The target is a transcriptional regulator from Thermoprotei archaea, possibly one domain of it. Its site is a mostly helical surface where leucines and a tyrosine lie among charged side chains and short loops.

Target sequence: MLRKSLCEKFIKRYSTAIRIAIALDLIRRYNLSQLQSAKLTEVPQPLINYVLQGRRRIRGLEEILGNPEVYNMLKEVSDRIMGGEKIDLCEICMRMRSTLNIEKEP

Starting 71-residue minibinder: SSDLKRFSSFVKKVVKAYAKNSEDFRKYKSGEGVSREIVAQEIIERVSMAYGKFSEEQKKIVLKHIDKLLN

A model of the two together, with the target as the first chain:
Amino acid sequence: MLRKSLCEKFIKRYSTAIRIAIALDLIRRYNLSQLQSAKLTEVPQPLINYVLQGRRRIRGLEEILGNPEVYNMLKEVSDRIMGGEKIDLCEICMRMRSTLNIEKEP
Amino acid sequence: SSDLKRFSSFVKKVVKAYAKNSEDFRKYKSGEGVSREIVAQEIIERVSMAYGKFSEEQKKIVLKHIDKLLN
């Protein structure tokens, strides 16, 4: 039986939250429109709007915003995106798994 | 209201994640040169990323959760 990788399990839980966190950071720090931020992070613009209005909860978002290492990493990703870099979600997943695995190991 | 209840739940969870994972919070607790104002500002920054500016009711909720953490 072929099992899901840690990356696949991680992305299932955090993919939308990662994208939303970056989109929010782009709006807050770089003053992008919701539409521009949505395009750069590949999320529907209405979802960003609902989150900003407090009408939608995104699974995992609180954990990302609250964890300083993850939060700071995503701000660095935003900076790289604004610098013109195309960033693979897999890169973010590897960095976050390294951080979170340390936090969750017995 | 349900909007404030949802906001409070969001803040509570952000604070919980912060307390578990923040080196600055650990230093605050151990007296290693991190002030309560630094911790409070870091938490406010993270909550405000999602919610932007706070209403007066939201400010009370954020400060309540921060005070619980720091006291």

All structures and binding effects here are computed rather than measured. Initially, binder helix 1 runs along target Arg57 and the stretch from Glu62 to Pro68, while helix 3 meets target Leu24, Arg28, Leu65 and Tyr71. Every swap is in the binder, and each candidate is built on and compared with the best design so far.

What happens when p.Lys13Ile, p.Val14His and p.Ser22Asn come together? The result is a large predicted loss. In helix 1, Lys13 rests against target Arg57 and Glu62, and Val14 against Glu62, while loop residue Ser22 touches target Pro68. The candidate cannot be placed reliably, so its contacts offer no explanation.

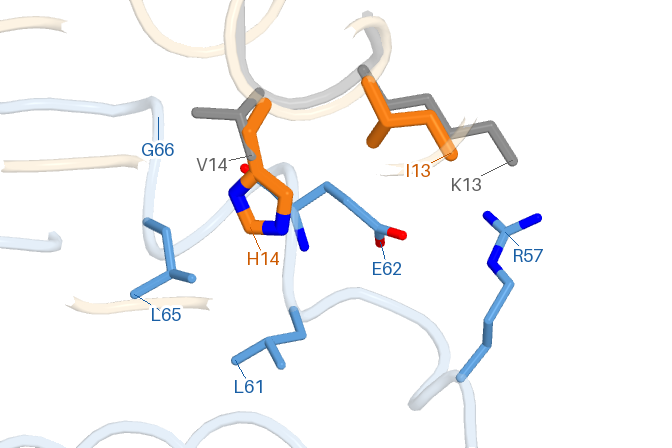
Swaps p.Lys13Ile and p.Val14His are overlaid on the earlier pose near target Arg57 and Glu62, with old side chains gray, new ones orange and target residues blue. Throughout, dashed lines are the polar contacts of just the one model drawn; the description keeps to bonds found in a majority of the models.

How does p.Arg46Phe fare in helix 3? It is expected to reduce affinity sharply. Arg46 hydrogen-bonds to the backbone of target Leu65 and lies against Gly66, Pro68 and Tyr71. A phenyl ring cannot supply that bond, which may be why no dependable binding arrangement emerges.

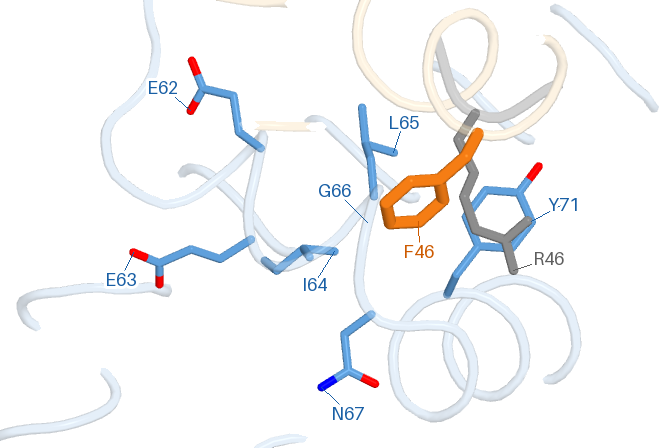
Swap p.Arg46Phe is overlaid on the earlier pose beside target Leu65, Gly66 and Tyr71.

What about p.Lys13Arg, p.Arg46Met and p.Ala50Ile? The trio is predicted to be strongly deleterious. Methionine lacks arginine's hydrogen-bond donors, and isoleucine adds bulk where Ala50 grazes target Leu24, Val51, Leu52 and Leu65. With the modelled complex uncertain, no single swap can be blamed.

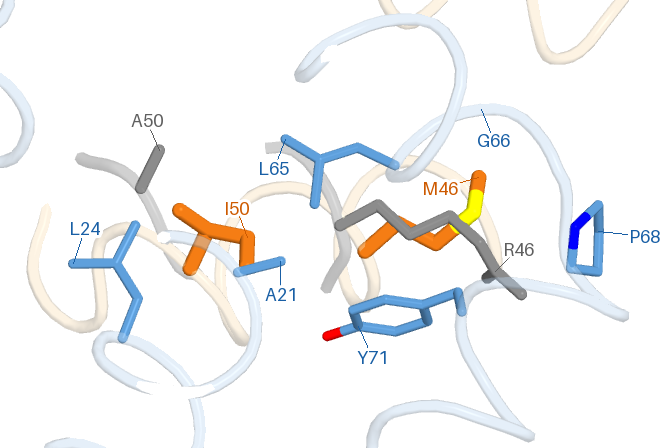
Swaps p.Arg46Met and p.Ala50Ile appear with target Leu24, Leu65 and Tyr71.

What does p.Asn21His do in helix 1? It is expected to enhance affinity, making this the best design so far. Histidine keeps the hydrogen bond to target Asn67 and adds one to Glu103, so bridging two polar partners plausibly helps. Elsewhere, binder Ser9 gains a hydrogen bond to target Arg57, while Arg46 loses contact with target Pro68.

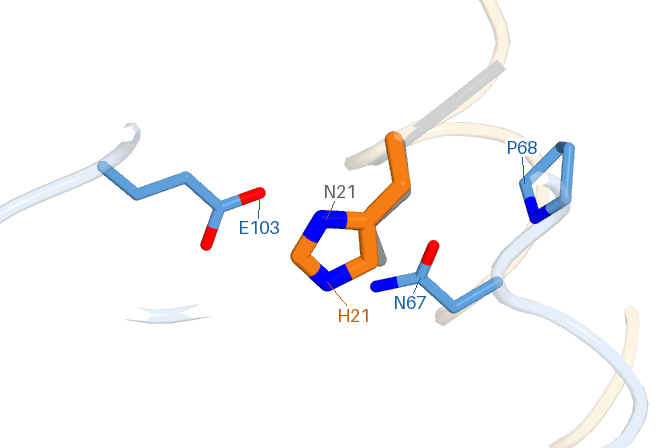
Swap p.Asn21His is shown with target Asn67, Pro68 and Glu103.

Does p.Asp3Glu, early in helix 1, matter? It brings a predicted loss. Asp3 has no consistent partner, the longer glutamate only brushes target Gln53, and binder Lys13 comes against target Arg57. These small changes do not clearly explain the outcome.

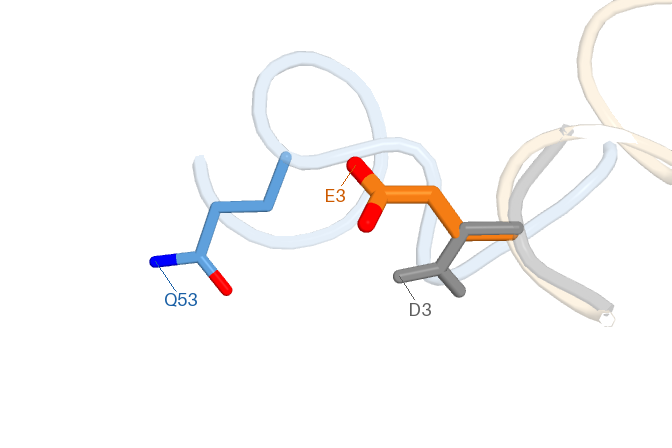
Swap p.Asp3Glu is shown near target Gln53.

How do p.Asp3Glu, p.Ala17Asn and p.His21Asn perform together? They are predicted to destabilize the complex greatly. In helix 1, Asn17 touches target Glu63 as well as Gly66, and Glu3 finds no lasting partner. Asn21 still touches target Asn67, but histidine's hydrogen bonds to Asn67 and Glu103 are gone. Each swap's share is unresolved.

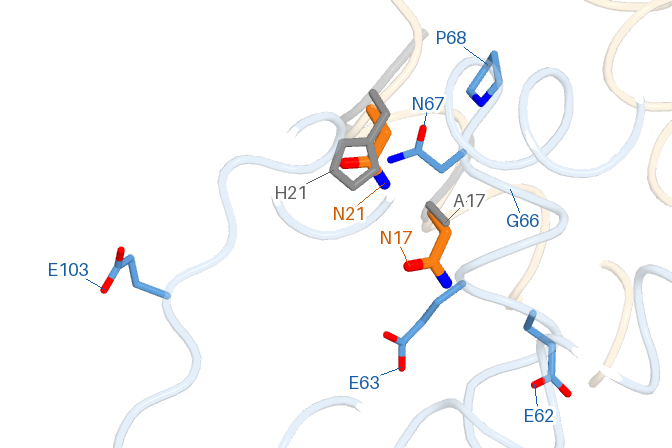
Swaps p.Ala17Asn and p.His21Asn appear with target Glu63, Gly66, Asn67 and Glu103.

What follows from p.Lys20His, p.Ser22Gln and p.Glu45Leu? A large predicted loss follows. Glu45 in helix 3 hydrogen-bonds to target Tyr71 and forms a salt bridge with Lys75, and leucine can do neither. Ser22 touches target Pro68, while Lys20 has no regular contact. The candidate's placement is unreliable, leaving the cause open.

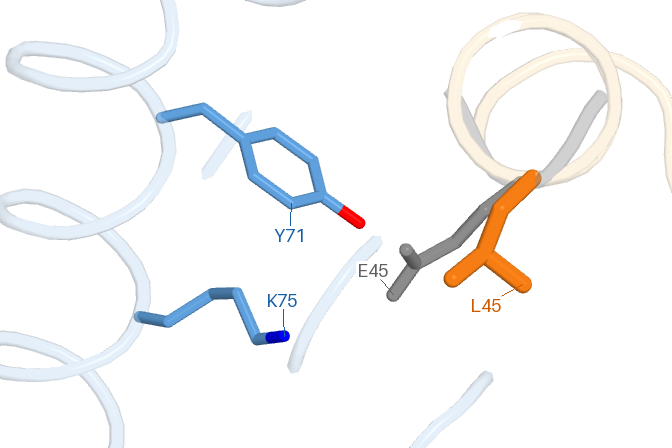
Swap p.Glu45Leu is overlaid on the earlier pose beside target Tyr71 and Lys75.

How does p.Lys13Leu fare alone? It is expected to reduce affinity greatly. Leucine removes a positive charge near target Arg57 and still touches Glu62, but binder Ser9 loses its bond to Arg57. Lysine's attraction to the acidic Glu62 may outweigh the nearby repulsion.

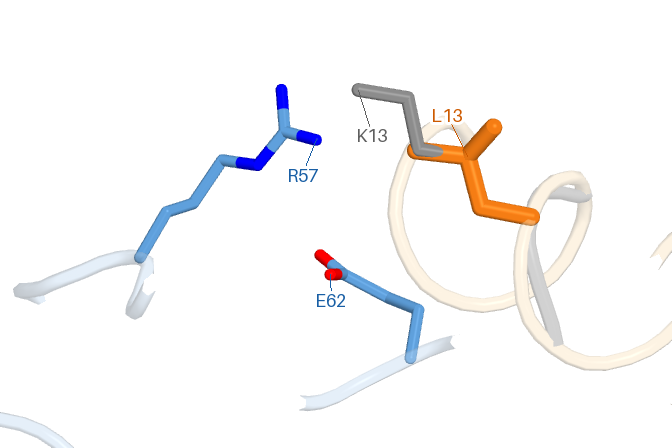
Swap p.Lys13Leu is shown with target Arg57 and Glu62.

What is the effect of p.Ala50Ser in helix 3? It is predicted to be highly deleterious. The backbone hydrogen bonds from binder positions 49 and 50 to target Arg28 disappear, and serine only skims target Leu24, Val51 and Leu52. A hydroxyl probably suits this greasy patch poorly.

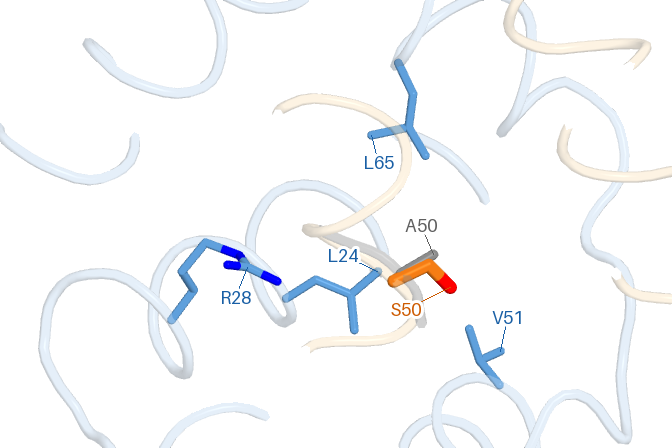
Swap p.Ala50Ser is shown among target Leu24, Arg28, Val51 and Leu65.

And the neighbouring p.Tyr51Glu? The predicted loss is large. Tyrosine lies against target Gly54, whereas glutamate hardly reaches Arg28, Leu52 or Gly54. Hydrogen bonds linking binder Ser9 to target Arg57 and binder Ala50 to target Arg28 also vanish, suggesting that the ring helps seat both helices.

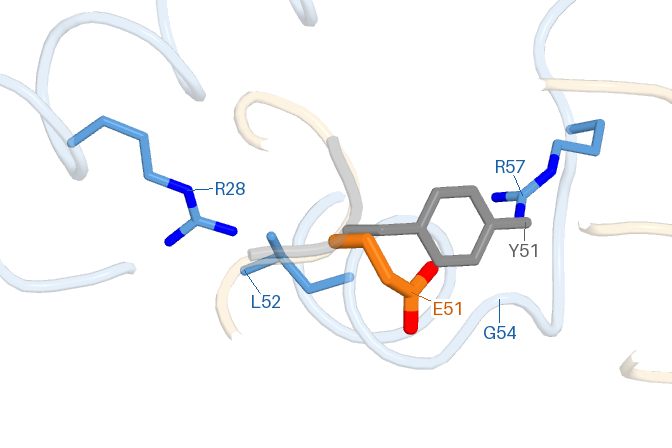
Swap p.Tyr51Glu appears with target Arg28, Leu52, Gly54 and Arg57.

How does p.Arg46Phe behave now that the binder carries His21? Again, it is predicted to destabilize the complex severely. No trustworthy arrangement results, so His21 apparently cannot offset losing arginine's bond to the target Leu65 backbone.

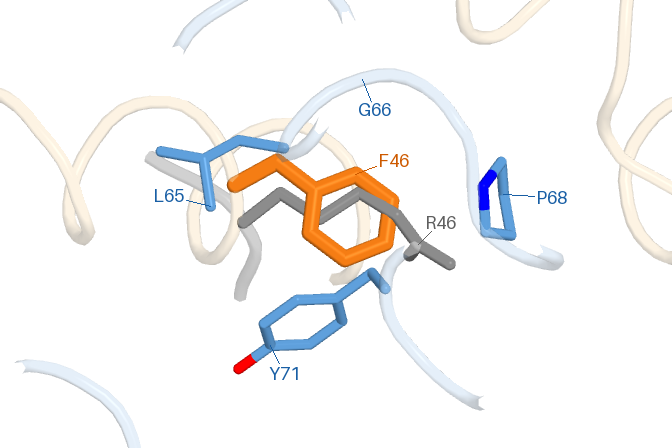
Swap p.Arg46Phe is shown with target Leu65, Gly66, Pro68 and Tyr71.

What does p.Met49Gly do in helix 3? It is expected to reduce affinity steeply. Methionine spans target Leu24, Asp25, Arg28, Leu65 and Tyr71, while glycine scarcely meets Leu24 and Arg28. The backbone bonds from binder positions 48 to 50 to Arg28 go too. Lost packing and a floppier helix are both plausible causes.

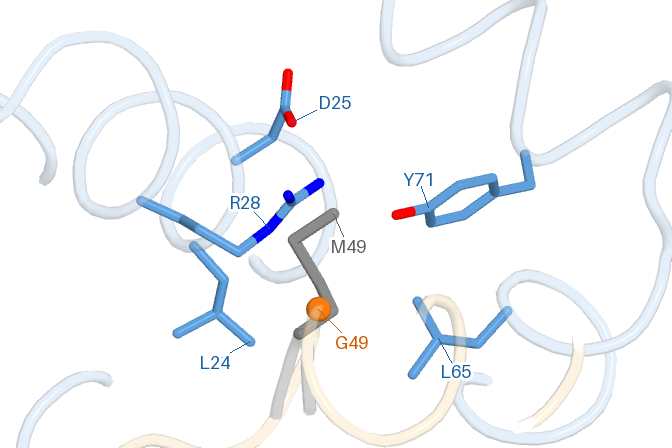
Swap p.Met49Gly appears among target Leu24, Asp25, Arg28, Leu65 and Tyr71.

What comes of p.Arg46Lys? It is predicted to be strongly deleterious, and the binder's position becomes uncertain. Lysine keeps the charge but lacks the flat guanidinium group, so arginine's shape and bonding geometry probably matter beside target Leu65 and Tyr71.

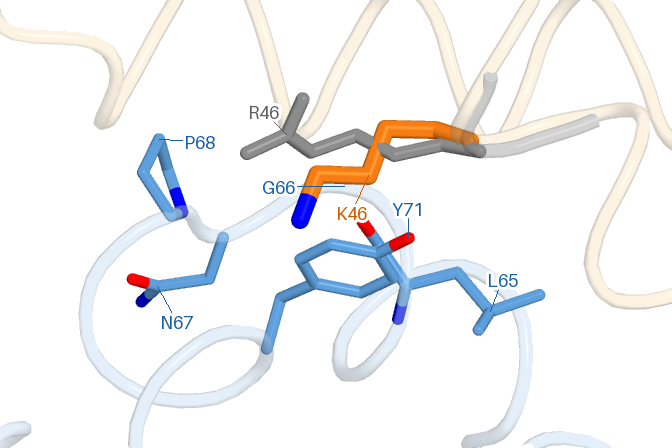
Swap p.Arg46Lys is overlaid on the earlier pose near target Leu65, Gly66 and Tyr71.

How does p.Phe10Arg fare in helix 1? It gives a large predicted loss. Arginine keeps the contact with target Glu62, adds one with Arg57 and hydrogen-bonds to the Gly54 backbone. However, binder Arg6 and Ser9 lose their contacts with Arg57, so the new interactions may not repay those displaced or the missing ring.

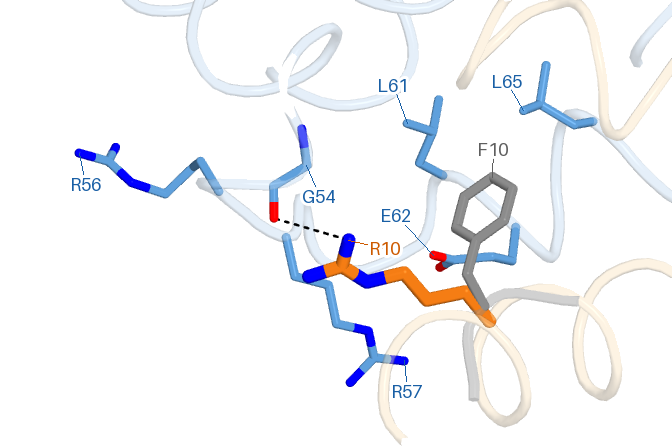
Swap p.Phe10Arg is shown with target Gly54, Arg57 and Glu62.

What if the swap is p.Phe10Met instead? This too is expected to reduce affinity greatly. Methionine still touches target Glu62, but target Arg28 loses its packing with binder Met49 and its bond to Ala50. Both replacements are flexible, hinting that a rigid aromatic ring matters here.

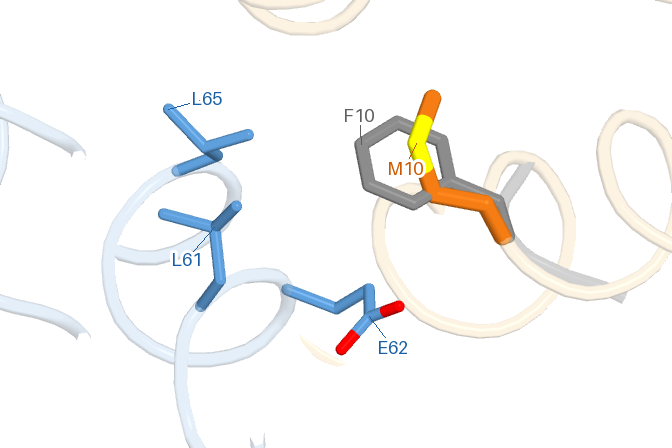
Swap p.Phe10Met appears beside target Leu61, Glu62 and Leu65.

What results from p.Asp3Glu, p.His21Asn and p.Ala50Val? Together they yield a predicted gain, and all three enter the best design so far. Val50 keeps the backbone bond to target Arg28 and adds contact with Val51. Asn21 bonds to target Asn67 but gives up Glu103, and Glu3 has no stable partner. Better hydrophobic filling is a reasonable inference, though the valine is never tested alone.

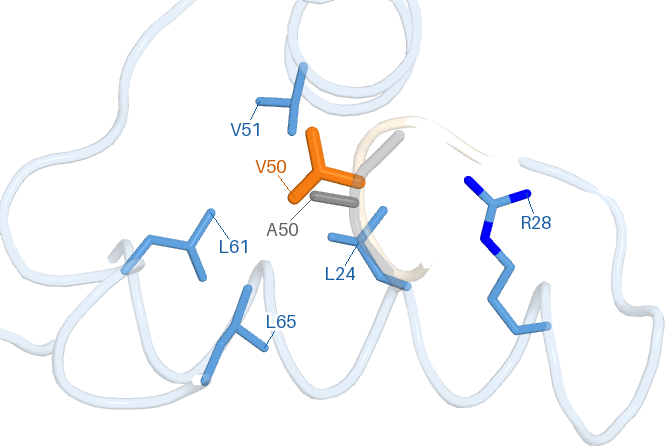
Swap p.Ala50Val is shown among target Leu24, Arg28, Val51 and Leu65.

How do p.Arg6Gln, p.Ser22Val and p.Arg46Lys fare? They are predicted to destabilize the complex greatly. Lys46 touches target Leu65 and Tyr71 without arginine's backbone bond, Val22 leaves target Pro68, and position 6 in helix 1 still only grazes target Gly54. Binder Glu45 also loses its hold on Tyr71, so several losses may contribute.

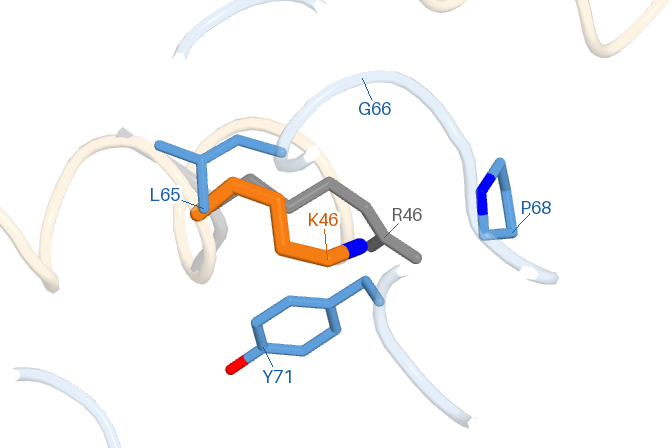
Swap p.Arg46Lys appears with target Leu65, Gly66, Pro68 and Tyr71.

What about p.Phe7Val, p.Lys13Gly and p.Ala17Asn, all in helix 1? The set is predicted to be highly deleterious. Gly13 loses target Arg57 and nearly all contact with Glu62, while Asn17 retains target Glu63 and Gly66. Position 7 has no persistent target contact either way. Hydrogen bonds to target Asn67 and Arg28 are lost, perhaps because the altered helix sits differently.

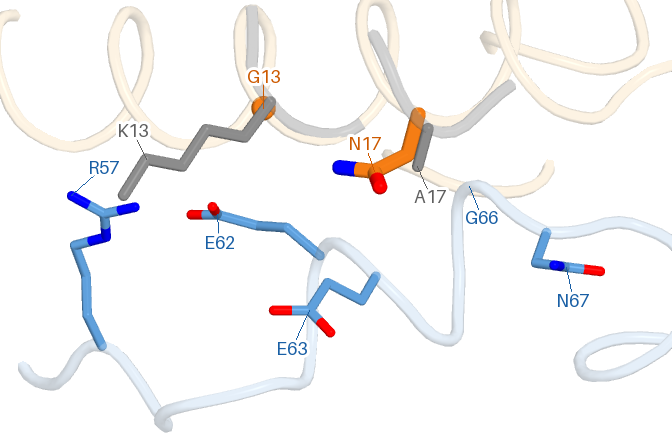
Swaps p.Ala17Asn and p.Lys13Gly appear with target Arg57, Glu62, Glu63 and Gly66.

What do p.Tyr18Ser, p.Arg46Tyr and p.Tyr51Thr produce? They produce a large predicted loss. The swaps remove the rings resting on target Pro68 and Gly54, along with the arginine bonded to target Leu65. No credible placement is found, and their effects cannot be separated.

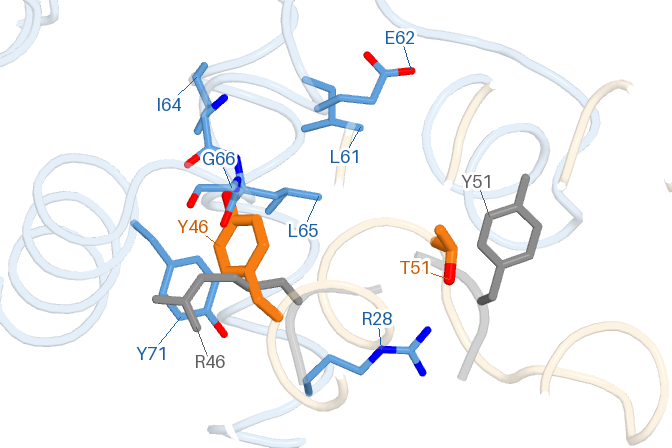
Swaps p.Arg46Tyr and p.Tyr51Thr are overlaid on the earlier pose near target Arg28, Leu65 and Tyr71.

The best design overall carries p.Asp3Glu and p.Ala50Val, with position 21 back to asparagine, and shows a large predicted gain over the start.

Final sequence: SSELKRFSSFVKKVVKAYAKNSEDFRKYKSGEGVSREIVAQEIIERVSMVYGKFSEEQKKIVLKHIDKLLN

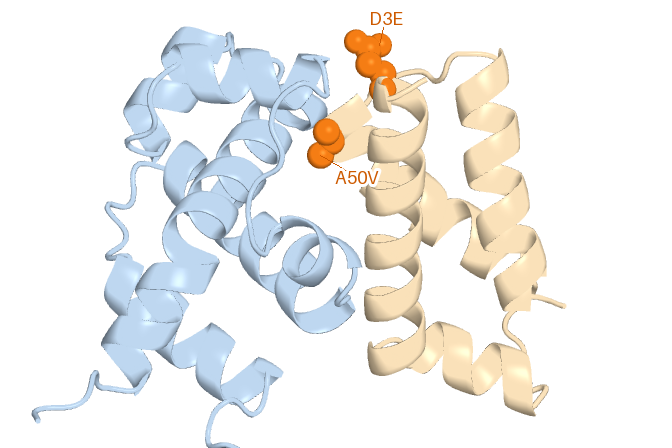
The whole final complex shows the target in pale blue and the binder in pale orange, with side chains that differ from the start as orange spheres.

In binder helix 3, the predictions favor arginine at 46 to bond with the target Leu65 backbone, methionine at 49 for broad packing, and tyrosine at 51 against target Gly54. Position 50 appears to suit a modest hydrophobic side chain that preserves the backbone bonds to target Arg28. Glutamate at 45 complements target Tyr71 and Lys75, though it is never varied alone.

In helix 1, they favor phenylalanine at 10 and lysine at 13 beside target Glu62, with asparagine or histidine at 21 to bond with target Asn67. They argue against replacing binder Arg46, even with lysine, trading the rings at 10 or 51 for flexible chains, putting leucine at 13, stripping the side chain from 49, or introducing a hydroxyl at 50.